A histidine, about one helical turn from a pair of alanines, marks a binding site on the host attachment protein of Gammaproteobacteria. Facing it is a helical minibinder of 63 residues. Both the interfaces and the effects on binding described here come from computer models, not measurements.

Target sequence: MTILVLVADGAYAKLYTTRSQTGELDLWEECTHSASRLKNAELTADGPGIGQDSSGQGRHSMGHENQAHQHEAQQFAVELAAKLHSSIADDVHKIYLIAPPRFLGRLRDAISPQVQKRVAAEIDHDLVRHSAADIRGHLPQYL

Starting binder: SDEERLERRARIFIRVFRERYGDNMEKIEELFLEMYGEDVSEEERERYKRIFRRVFREEIEAQ

Predicted structure:
Amino acid sequence: MTILVLVADGAYAKLYTTRSQTGELDLWEECTHSASRLKNAELTADGPGIGQDSSGQGRHSMGHENQAHQHEAQQFAVELAAKLHSSIADDVHKIYLIAPPRFLGRLRDAISPQVQKRVAAEIDHDLVRHSAADIRGHLPQYL
Amino acid sequence: SDEERLERRARIFIRVFRERYGDNMEKIEELFLEMYGEDVSEEERERYKRIFRRVFREEIEAQ
């Protein structure tokens, strides 16, 4: 029975696992927000106008850029939610979520019911740059 | 409302997974239903499919 700890903000995430309620966290995966446009930029032979003909600047420059940042954070939360959902097949029975309050809210909105049932605690801290040992110290003594 | 929440989920989900799977609606729909459609009645699952497909078409046409 595996315990999973997701530590994330809007740009970066780390997934840790442990099989011990008192043990150390083992890094399982690191994720970066895909806003780098890597997938589209690598395969975009059609031109530089990814996402729109007007580049979004004619229509989006007034307020849609703020909406685009929120959209990117929502996208990352969905990606992480899908990863969490997949982890159930890897014997994950208990999940801890650690994220800043706004991003934690986005995660909460995106996770599946099955993941939600396994969430044991949500911790509203920005710990993505912390070591596994420091992160473990912010979690309950017994996971 | 539930429908507005479902439409928002579908739209965001589609945008995320089109980056990975392109315009393969069948694959993206399968993943969506696996994630959100397993804990609902058959009736609701069919409703999710209809909403998903409508939103997918809207996203394609908005490009």
């Amino acid at each position: 029975m595996t315990i999973l700890v997701l530590v994330a903000d809007g740009a970066y995430a780390k997934l840790y696992t442990t099989r011990s309620q008192t043990g150390e966290l083992d890094l399982w995966e690191e994720c970066t927000h895909s806003a780098s446009r890597l997938k589209n930029a690598e395969l975009t032979a059609d031109g530089p106008g990814i996402g729109q003909d007007s580049s979004g600047q004619g229509r989006h420059s007034m307020g849609h850029e703020n909406q685009a940042h929120q959209h990117e954070a929502q996208q990352f939360a969905v990606e992480l939610a899908a990863k969490l959902h997949s982890s159930i097949a890897d014997d994950v029975h208990k999940i801890y979520l650690i994220a800043p309050p706004r991003f934690l809210g986005r995660l909460r909105d995106a996770i599946s019911p099955q993941v939600q049932k396994r969430v044991a605690a949500e911790i509203d801290h920005d710990l993505v740059r912390h070591s596994a040992a420091d992160i473990r110290g912010h979690l309950p003594q017994y996971l | 409302s539930d429908e507005e929440r479902l439409e928002r989920r579908a739209r965001i989900f589609i945008r995320v997974f089109r980056e990975r799977y392109g315009d393969n609606m069948e694959k993206i729909e399968e993943l969506f239903l696996e994630m959100y459609g397993e804990d609902v009645s058959e009736e609701e699952r069919e409703r999710y499919k209809r909403i998903f497909r409508r939103v997918f078409r809207e996203e394609i046409e908005a490009q």

Each mutant is made from the parent sequence, meaning the best binder so far.

The first mutant changes valine 16 to alanine and methionine 35 to phenylalanine. Val16, in the binder's first helix, rests against target Gln75, Val78 and Glu79, and Met35, in the second, against target Ala81, Ala82 and His85. With both substitutions, engagement will likely be greatly impaired. No reliable complex emerges, perhaps because a rigid ring fits poorly against the alanines, although neither change is tested alone.

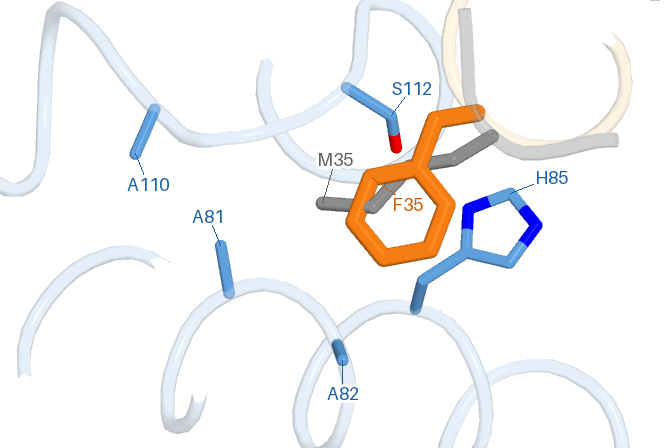
Methionine 35 to phenylalanine is shown with the old side chain gray, the new one orange, and target Ala81, Ala82, His85, Ala110 and Ser112 blue. Only one of the repeated predictions is pictured each time, with dashes for its possible hydrogen bonds; the text follows the consensus of the predictions, so the two can differ.

Aspartate 39 to tyrosine alters a loop residue that grazes target Pro113, Gln114 and Lys117. The prediction for binding is essentially no change, so the parent sequence stays. The ring settles against target Gln114 while binder Arg5 loses its salt bridge to target Asp109, effects that may cancel.

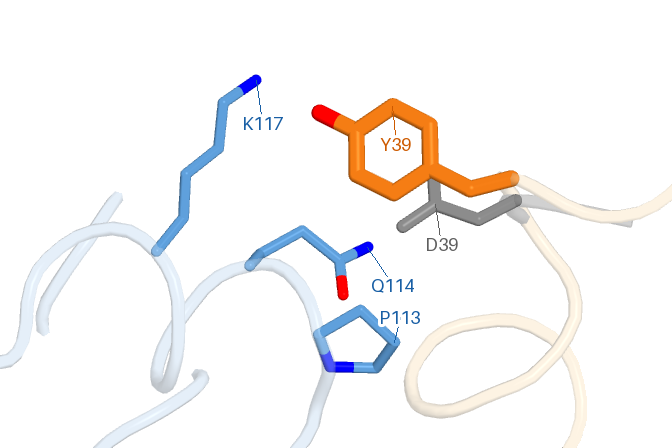
Aspartate 39 to tyrosine appears beside target Pro113, Gln114 and Lys117.

Arginine 5 to asparagine and arginine 20 to serine modify the first helix, where Arg5 pairs with target Asp109 and Arg20 has no lasting partner. Predicted affinity holds about steady, and neither substitution is kept. Neither new residue holds on to the target, which suggests that this salt bridge is dispensable.

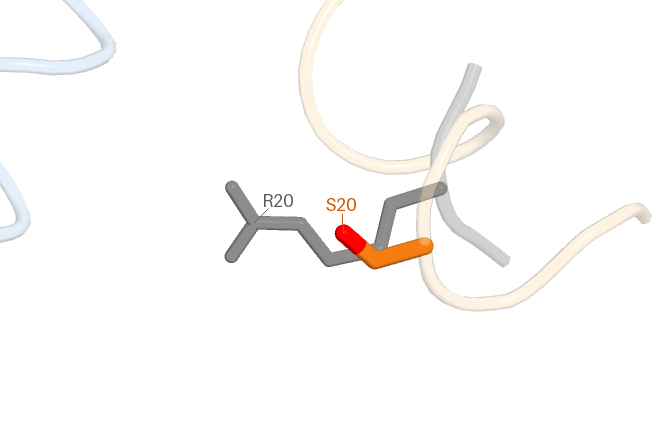
Arginine 20 to serine is shown with no target residue close enough to draw.

Phenylalanine 17 to glutamine replaces a ring lying on target Ala82, while glutamate 19 to alanine trims a residue with no stable contact. If the binder takes on both, engagement will likely be impaired. The modelled pose is uncertain, possibly because a polar amide covers the alanine's methyl group less well than a ring does.

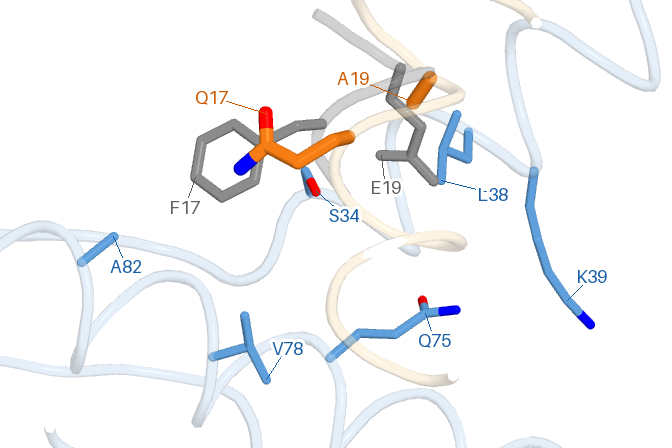
Phenylalanine 17 to glutamine and glutamate 19 to alanine appear with target residues including Gln75, Val78 and Ala82.

Glutamate 38 to alanine shortens a loop residue that only brushes target Gln114. The computed result is a gain in binding, and this mutant becomes the parent sequence. Alanine touches Gln114 just as lightly, and binder Arg5 loses its salt bridge, so the contacts do not explain the gain.

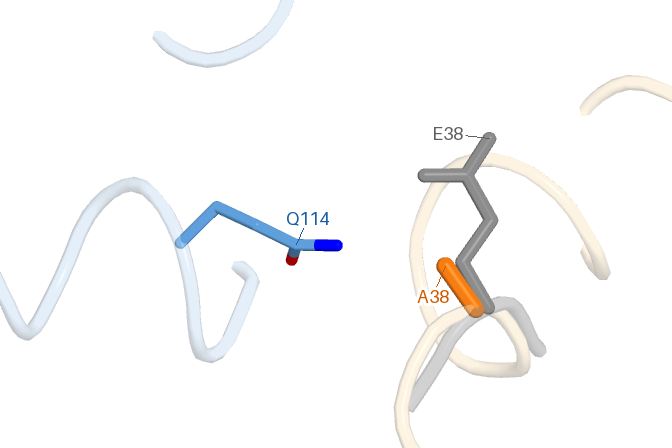
Glutamate 38 to alanine is drawn beside target Gln114.

Phenylalanine 13 to histidine comes with methionine 35 to isoleucine. Phe13 skims target Val78, whereas Met35 lies against target Ala81, Ala82, His85 and now Ser112. Predicted affinity falls sharply, and the binder cannot be placed reliably. Isoleucine branches near the backbone and may lack methionine's reach, though the more polar histidine could also contribute.

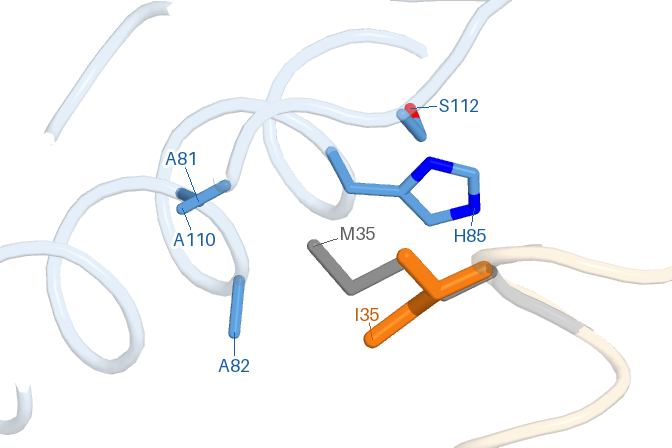
Methionine 35 to isoleucine is overlaid on the parent pose near target Ala81, Ala82 and His85.

Isoleucine 12 to asparagine is paired with aspartate 39 to glutamate. In the parent sequence, Ile12 covers target Gln74, Gln75 and Val78, and Asp39 forms a salt bridge with target Lys117. With this pair, engagement will likely be enhanced, and both are carried forward. Asn12 packs only against Gln74, Glu39 keeps the bridge while reaching target Gln114, and binder Glu34 gains a hydrogen bond to target His85. The longer acid may span the gap better, but the credit cannot be divided.

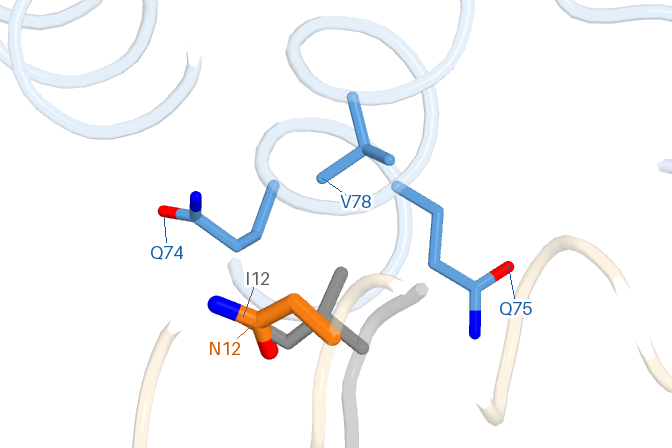
Isoleucine 12 to asparagine is shown with target Gln74, Gln75 and Val78.

Aspartate 2 to glutamate affects a residue without a steady partner, and glutamate 19 to arginine one that grazes target Gln75. The binding forecast is little change, and neither is retained. Arg19 forms a salt bridge with target Glu79, but the cost of stripping water from the charges may offset their attraction.

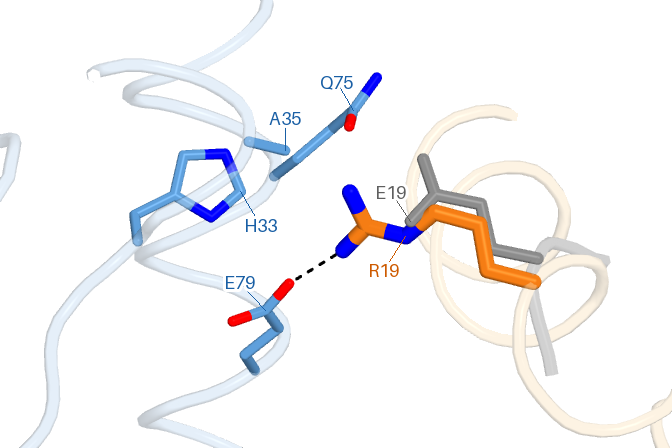
Glutamate 19 to arginine appears with target His33, Ala35, Gln75 and Glu79.

Glutamate 19 to histidine and methionine 35 to asparagine alter that light contact with target Gln75 and the packing around target Ala81, Ala82 and His85. Computed affinity drops steeply, with no dependable pose. A short, polar asparagine is probably a poor match for the alanine surface.

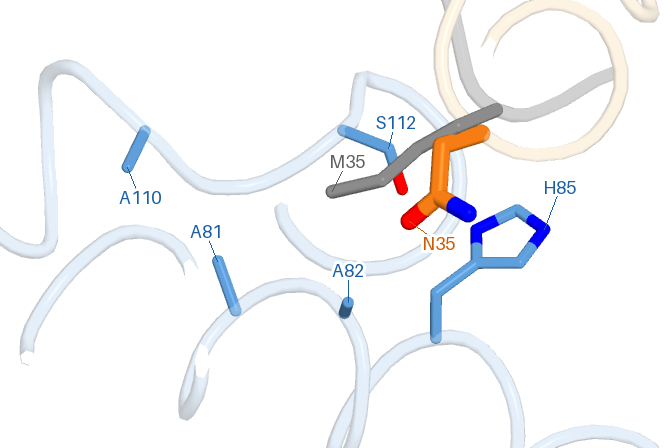
Methionine 35 to asparagine is drawn near target Ala81, Ala82 and His85.

Arginine 15 to histidine and glutamate 19 to glutamine change first-helix residues that lean on target His71 and brush target Gln75, respectively. If the binder adopts both, engagement will likely be preserved, and the parent sequence stands. His15 merely skims Gln75, while Gln19 hydrogen bonds to it, perhaps trading one modest contact for another.

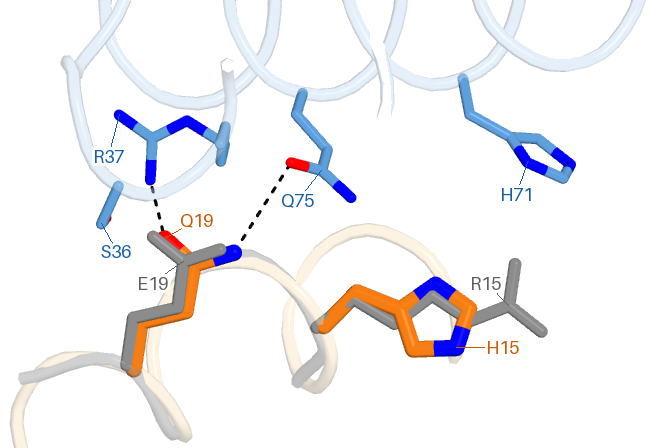
Arginine 15 to histidine and glutamate 19 to glutamine appear with target Ser36, Arg37, His71 and Gln75.

Glutamate 19 to alanine, at the edge of target Gln75, is now combined with methionine 35 to lysine, over the target's alanine pair and His85. The prediction is a large loss of binding, without a trustworthy complex. Lysine is long and flexible like methionine, but its charge is probably costly to bury here.

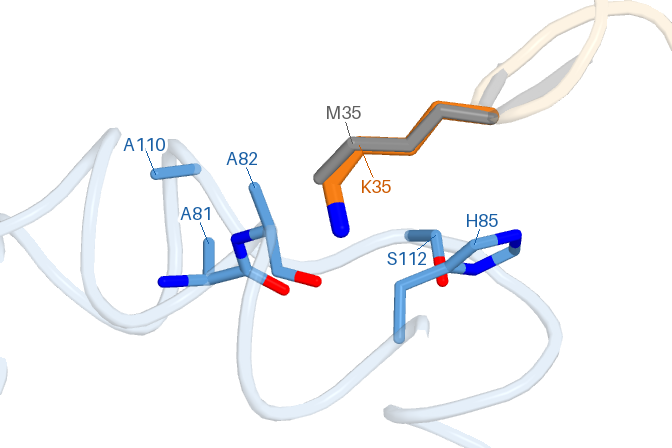
Methionine 35 to lysine is overlaid on the parent pose near target Ala81, Ala82 and His85.

Phenylalanine 13 to leucine and valine 16 to alanine shrink two first-helix residues. Phe13 scarcely reaches target Val78, and Val16 sits against target Gln75 and Val78. Predicted affinity rises, and both substitutions enter the parent sequence. The smaller residues keep those contacts, while binder Arg8 gains a salt bridge to target Asp109 and binder Phe17 reaches target Glu79. Binder Glu34 now packs against target His85 instead of hydrogen bonding, and binder Met35 leaves target Ser112. Less bulk may let the helices settle differently. The tolerance of Ala16 here also points to Phe35 as the first mutant's likelier liability.

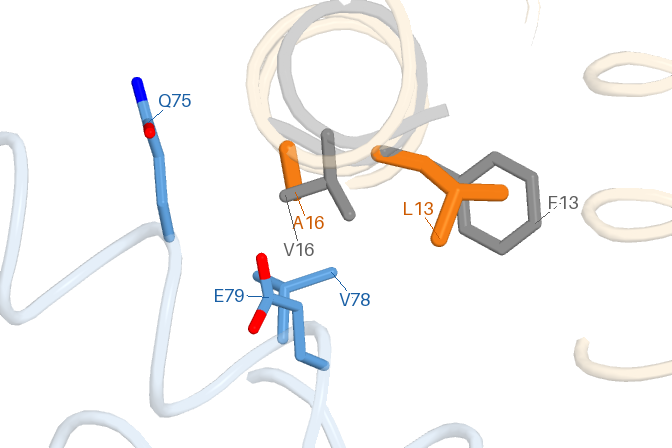
Phenylalanine 13 to leucine and valine 16 to alanine are shown with target Gln75, Val78 and Glu79.

Arginine 9 to methionine accompanies phenylalanine 17 to alanine. Arg9 hydrogen bonds to the backbone of target Asp109, and Phe17 covers target Glu79 and Ala82. With these changes, engagement will likely be severely impaired. Neither replacement keeps a stable contact, and binder Arg8 loses its bridge, so the first helix appears to give up anchors on both sides of the site.

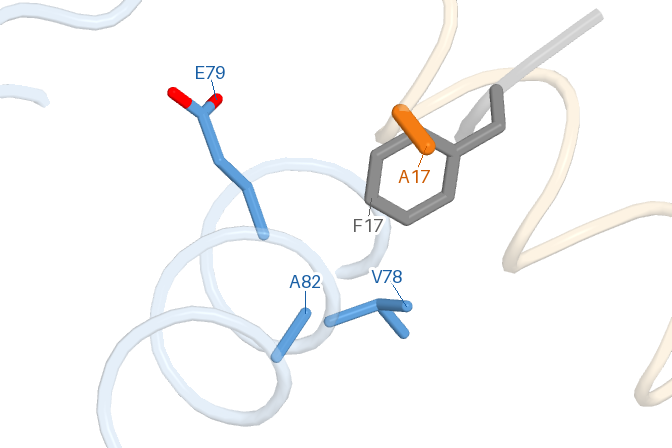
Phenylalanine 17 to alanine appears beside target Val78, Glu79 and Ala82.

Methionine 35 to isoleucine is next joined by glutamate 39 to tryptophan. Met35 meets target Ala81, Ala82 and His85, and Glu39 pairs with target Lys117. The computed outcome is a heavy loss of binding. No pose is dependable; isoleucine may fit poorly, and tryptophan has no charge to offer the lysine.

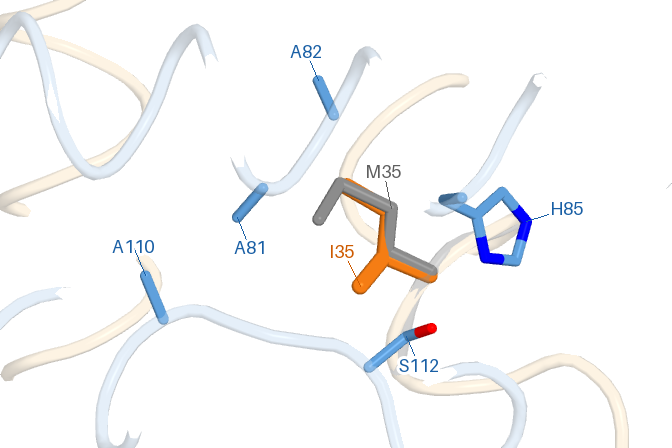
Methionine 35 to isoleucine is superimposed on the parent pose beside target Ala81, Ala82 and His85.

Arginine 9 to tyrosine and arginine 15 to histidine replace the hydrogen bond donor to target Asp109's backbone and a residue now just grazing target Gln75. Predicted affinity falls a long way. His15 still grazes Gln75 and binder Asn12 gains contact with target Val78, but Tyr9 hardly meets Asp109 and binder Arg8 loses its bridge. Since His15 is tolerated in an earlier mutant, position 9 is the likelier cause.

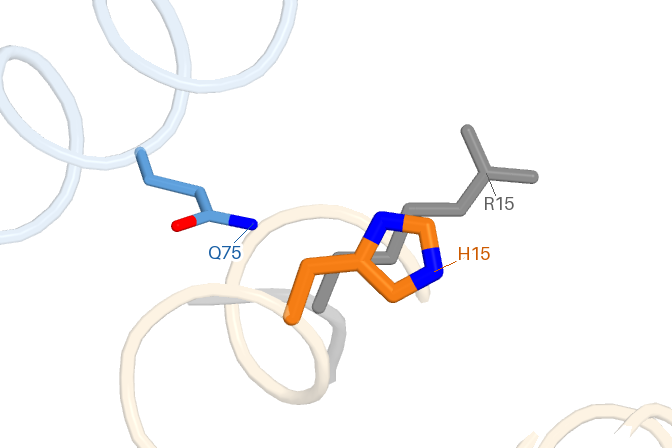
Arginine 15 to histidine is drawn beside target Gln75.

Arginine 8 to lysine exchanges the first-helix residue that forms a salt bridge with target Asp109. Engagement will likely be preserved, and the parent sequence keeps arginine. Lysine makes the same bridge, suggesting that charge matters more than shape here.

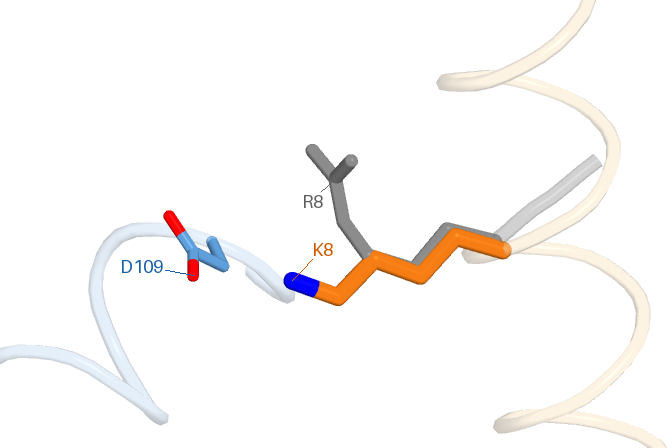
Arginine 8 to lysine is shown with target Asp109.

Tyrosine 36 to isoleucine is paired with glutamate 39 to glutamine. Tyr36, in the second helix, lies against target Ala110 and Ser112 and hydrogen bonds to the Ala110 backbone, while Glu39 pairs with target Lys117. The forecast is a large loss of binding, and the pose is unresolved. Isoleucine lacks the ring and hydroxyl, glutamine lacks the charge, and either could be responsible.

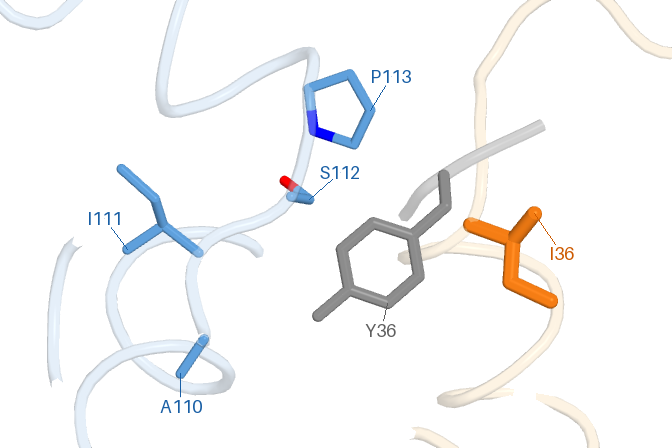
Tyrosine 36 to isoleucine appears with target Ala110, Ile111, Ser112 and Pro113.

Arginine 8 to glutamine and alanine 38 to isoleucine modify the charged partner of target Asp109 and a loop residue brushing target Gln114. Modelled affinity falls. Ile38 packs against Gln114, but Gln8 finds no lasting partner, so the added packing apparently fails to repay the lost bridge.

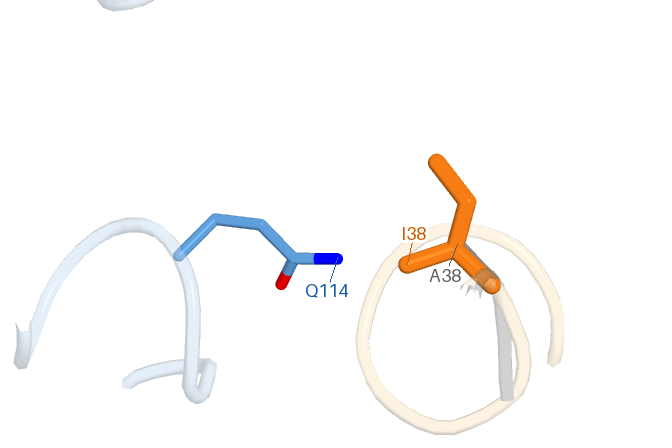
Alanine 38 to isoleucine is drawn beside target Gln114.

The best design overall, predicted to bind far better than the start, carries isoleucine 12 to asparagine, phenylalanine 13 to leucine, valine 16 to alanine, glutamate 38 to alanine and aspartate 39 to glutamate.

Final binder: SDEERLERRARNLIRAFRERYGDNMEKIEELFLEMYGAEVSEEERERYKRIFRRVFREEIEAQ

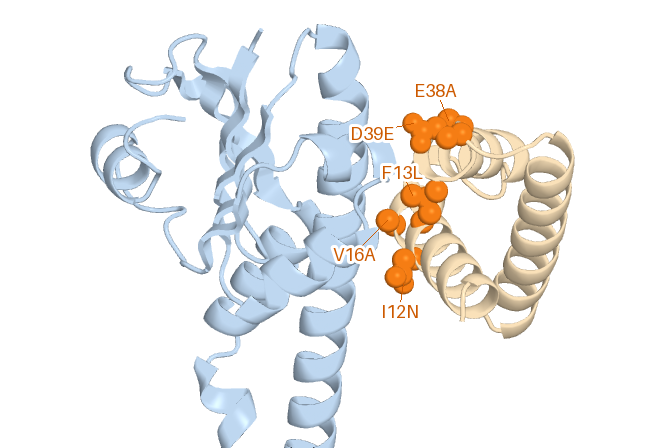
The final complex shows the target in pale blue and the binder in pale orange, with side chains that differ from the start as orange spheres.

Against this target, the predictions favor a flexible, nonpolar methionine at binder position 35, over target Ala81, Ala82 and His85, and a phenylalanine at 17, against target Glu79 and Ala82. They favor backbone hydrogen bonds to target Asp109 and Ala110 from binder Arg9 and Tyr36, flanked by a positive charge at 8 for target Asp109 and a glutamate at 39 for target Lys117. Asparagine at 12, leucine at 13 and alanines at 16 and 38 suit the binder, while positions 5, 15 and 19 tolerate some variation. Although most of the evidence comes from paired substitutions, the predictions argue against aromatic, branched, polar or charged replacements at 35, and against removing the arginine at 9 or the rings at 17 and 36.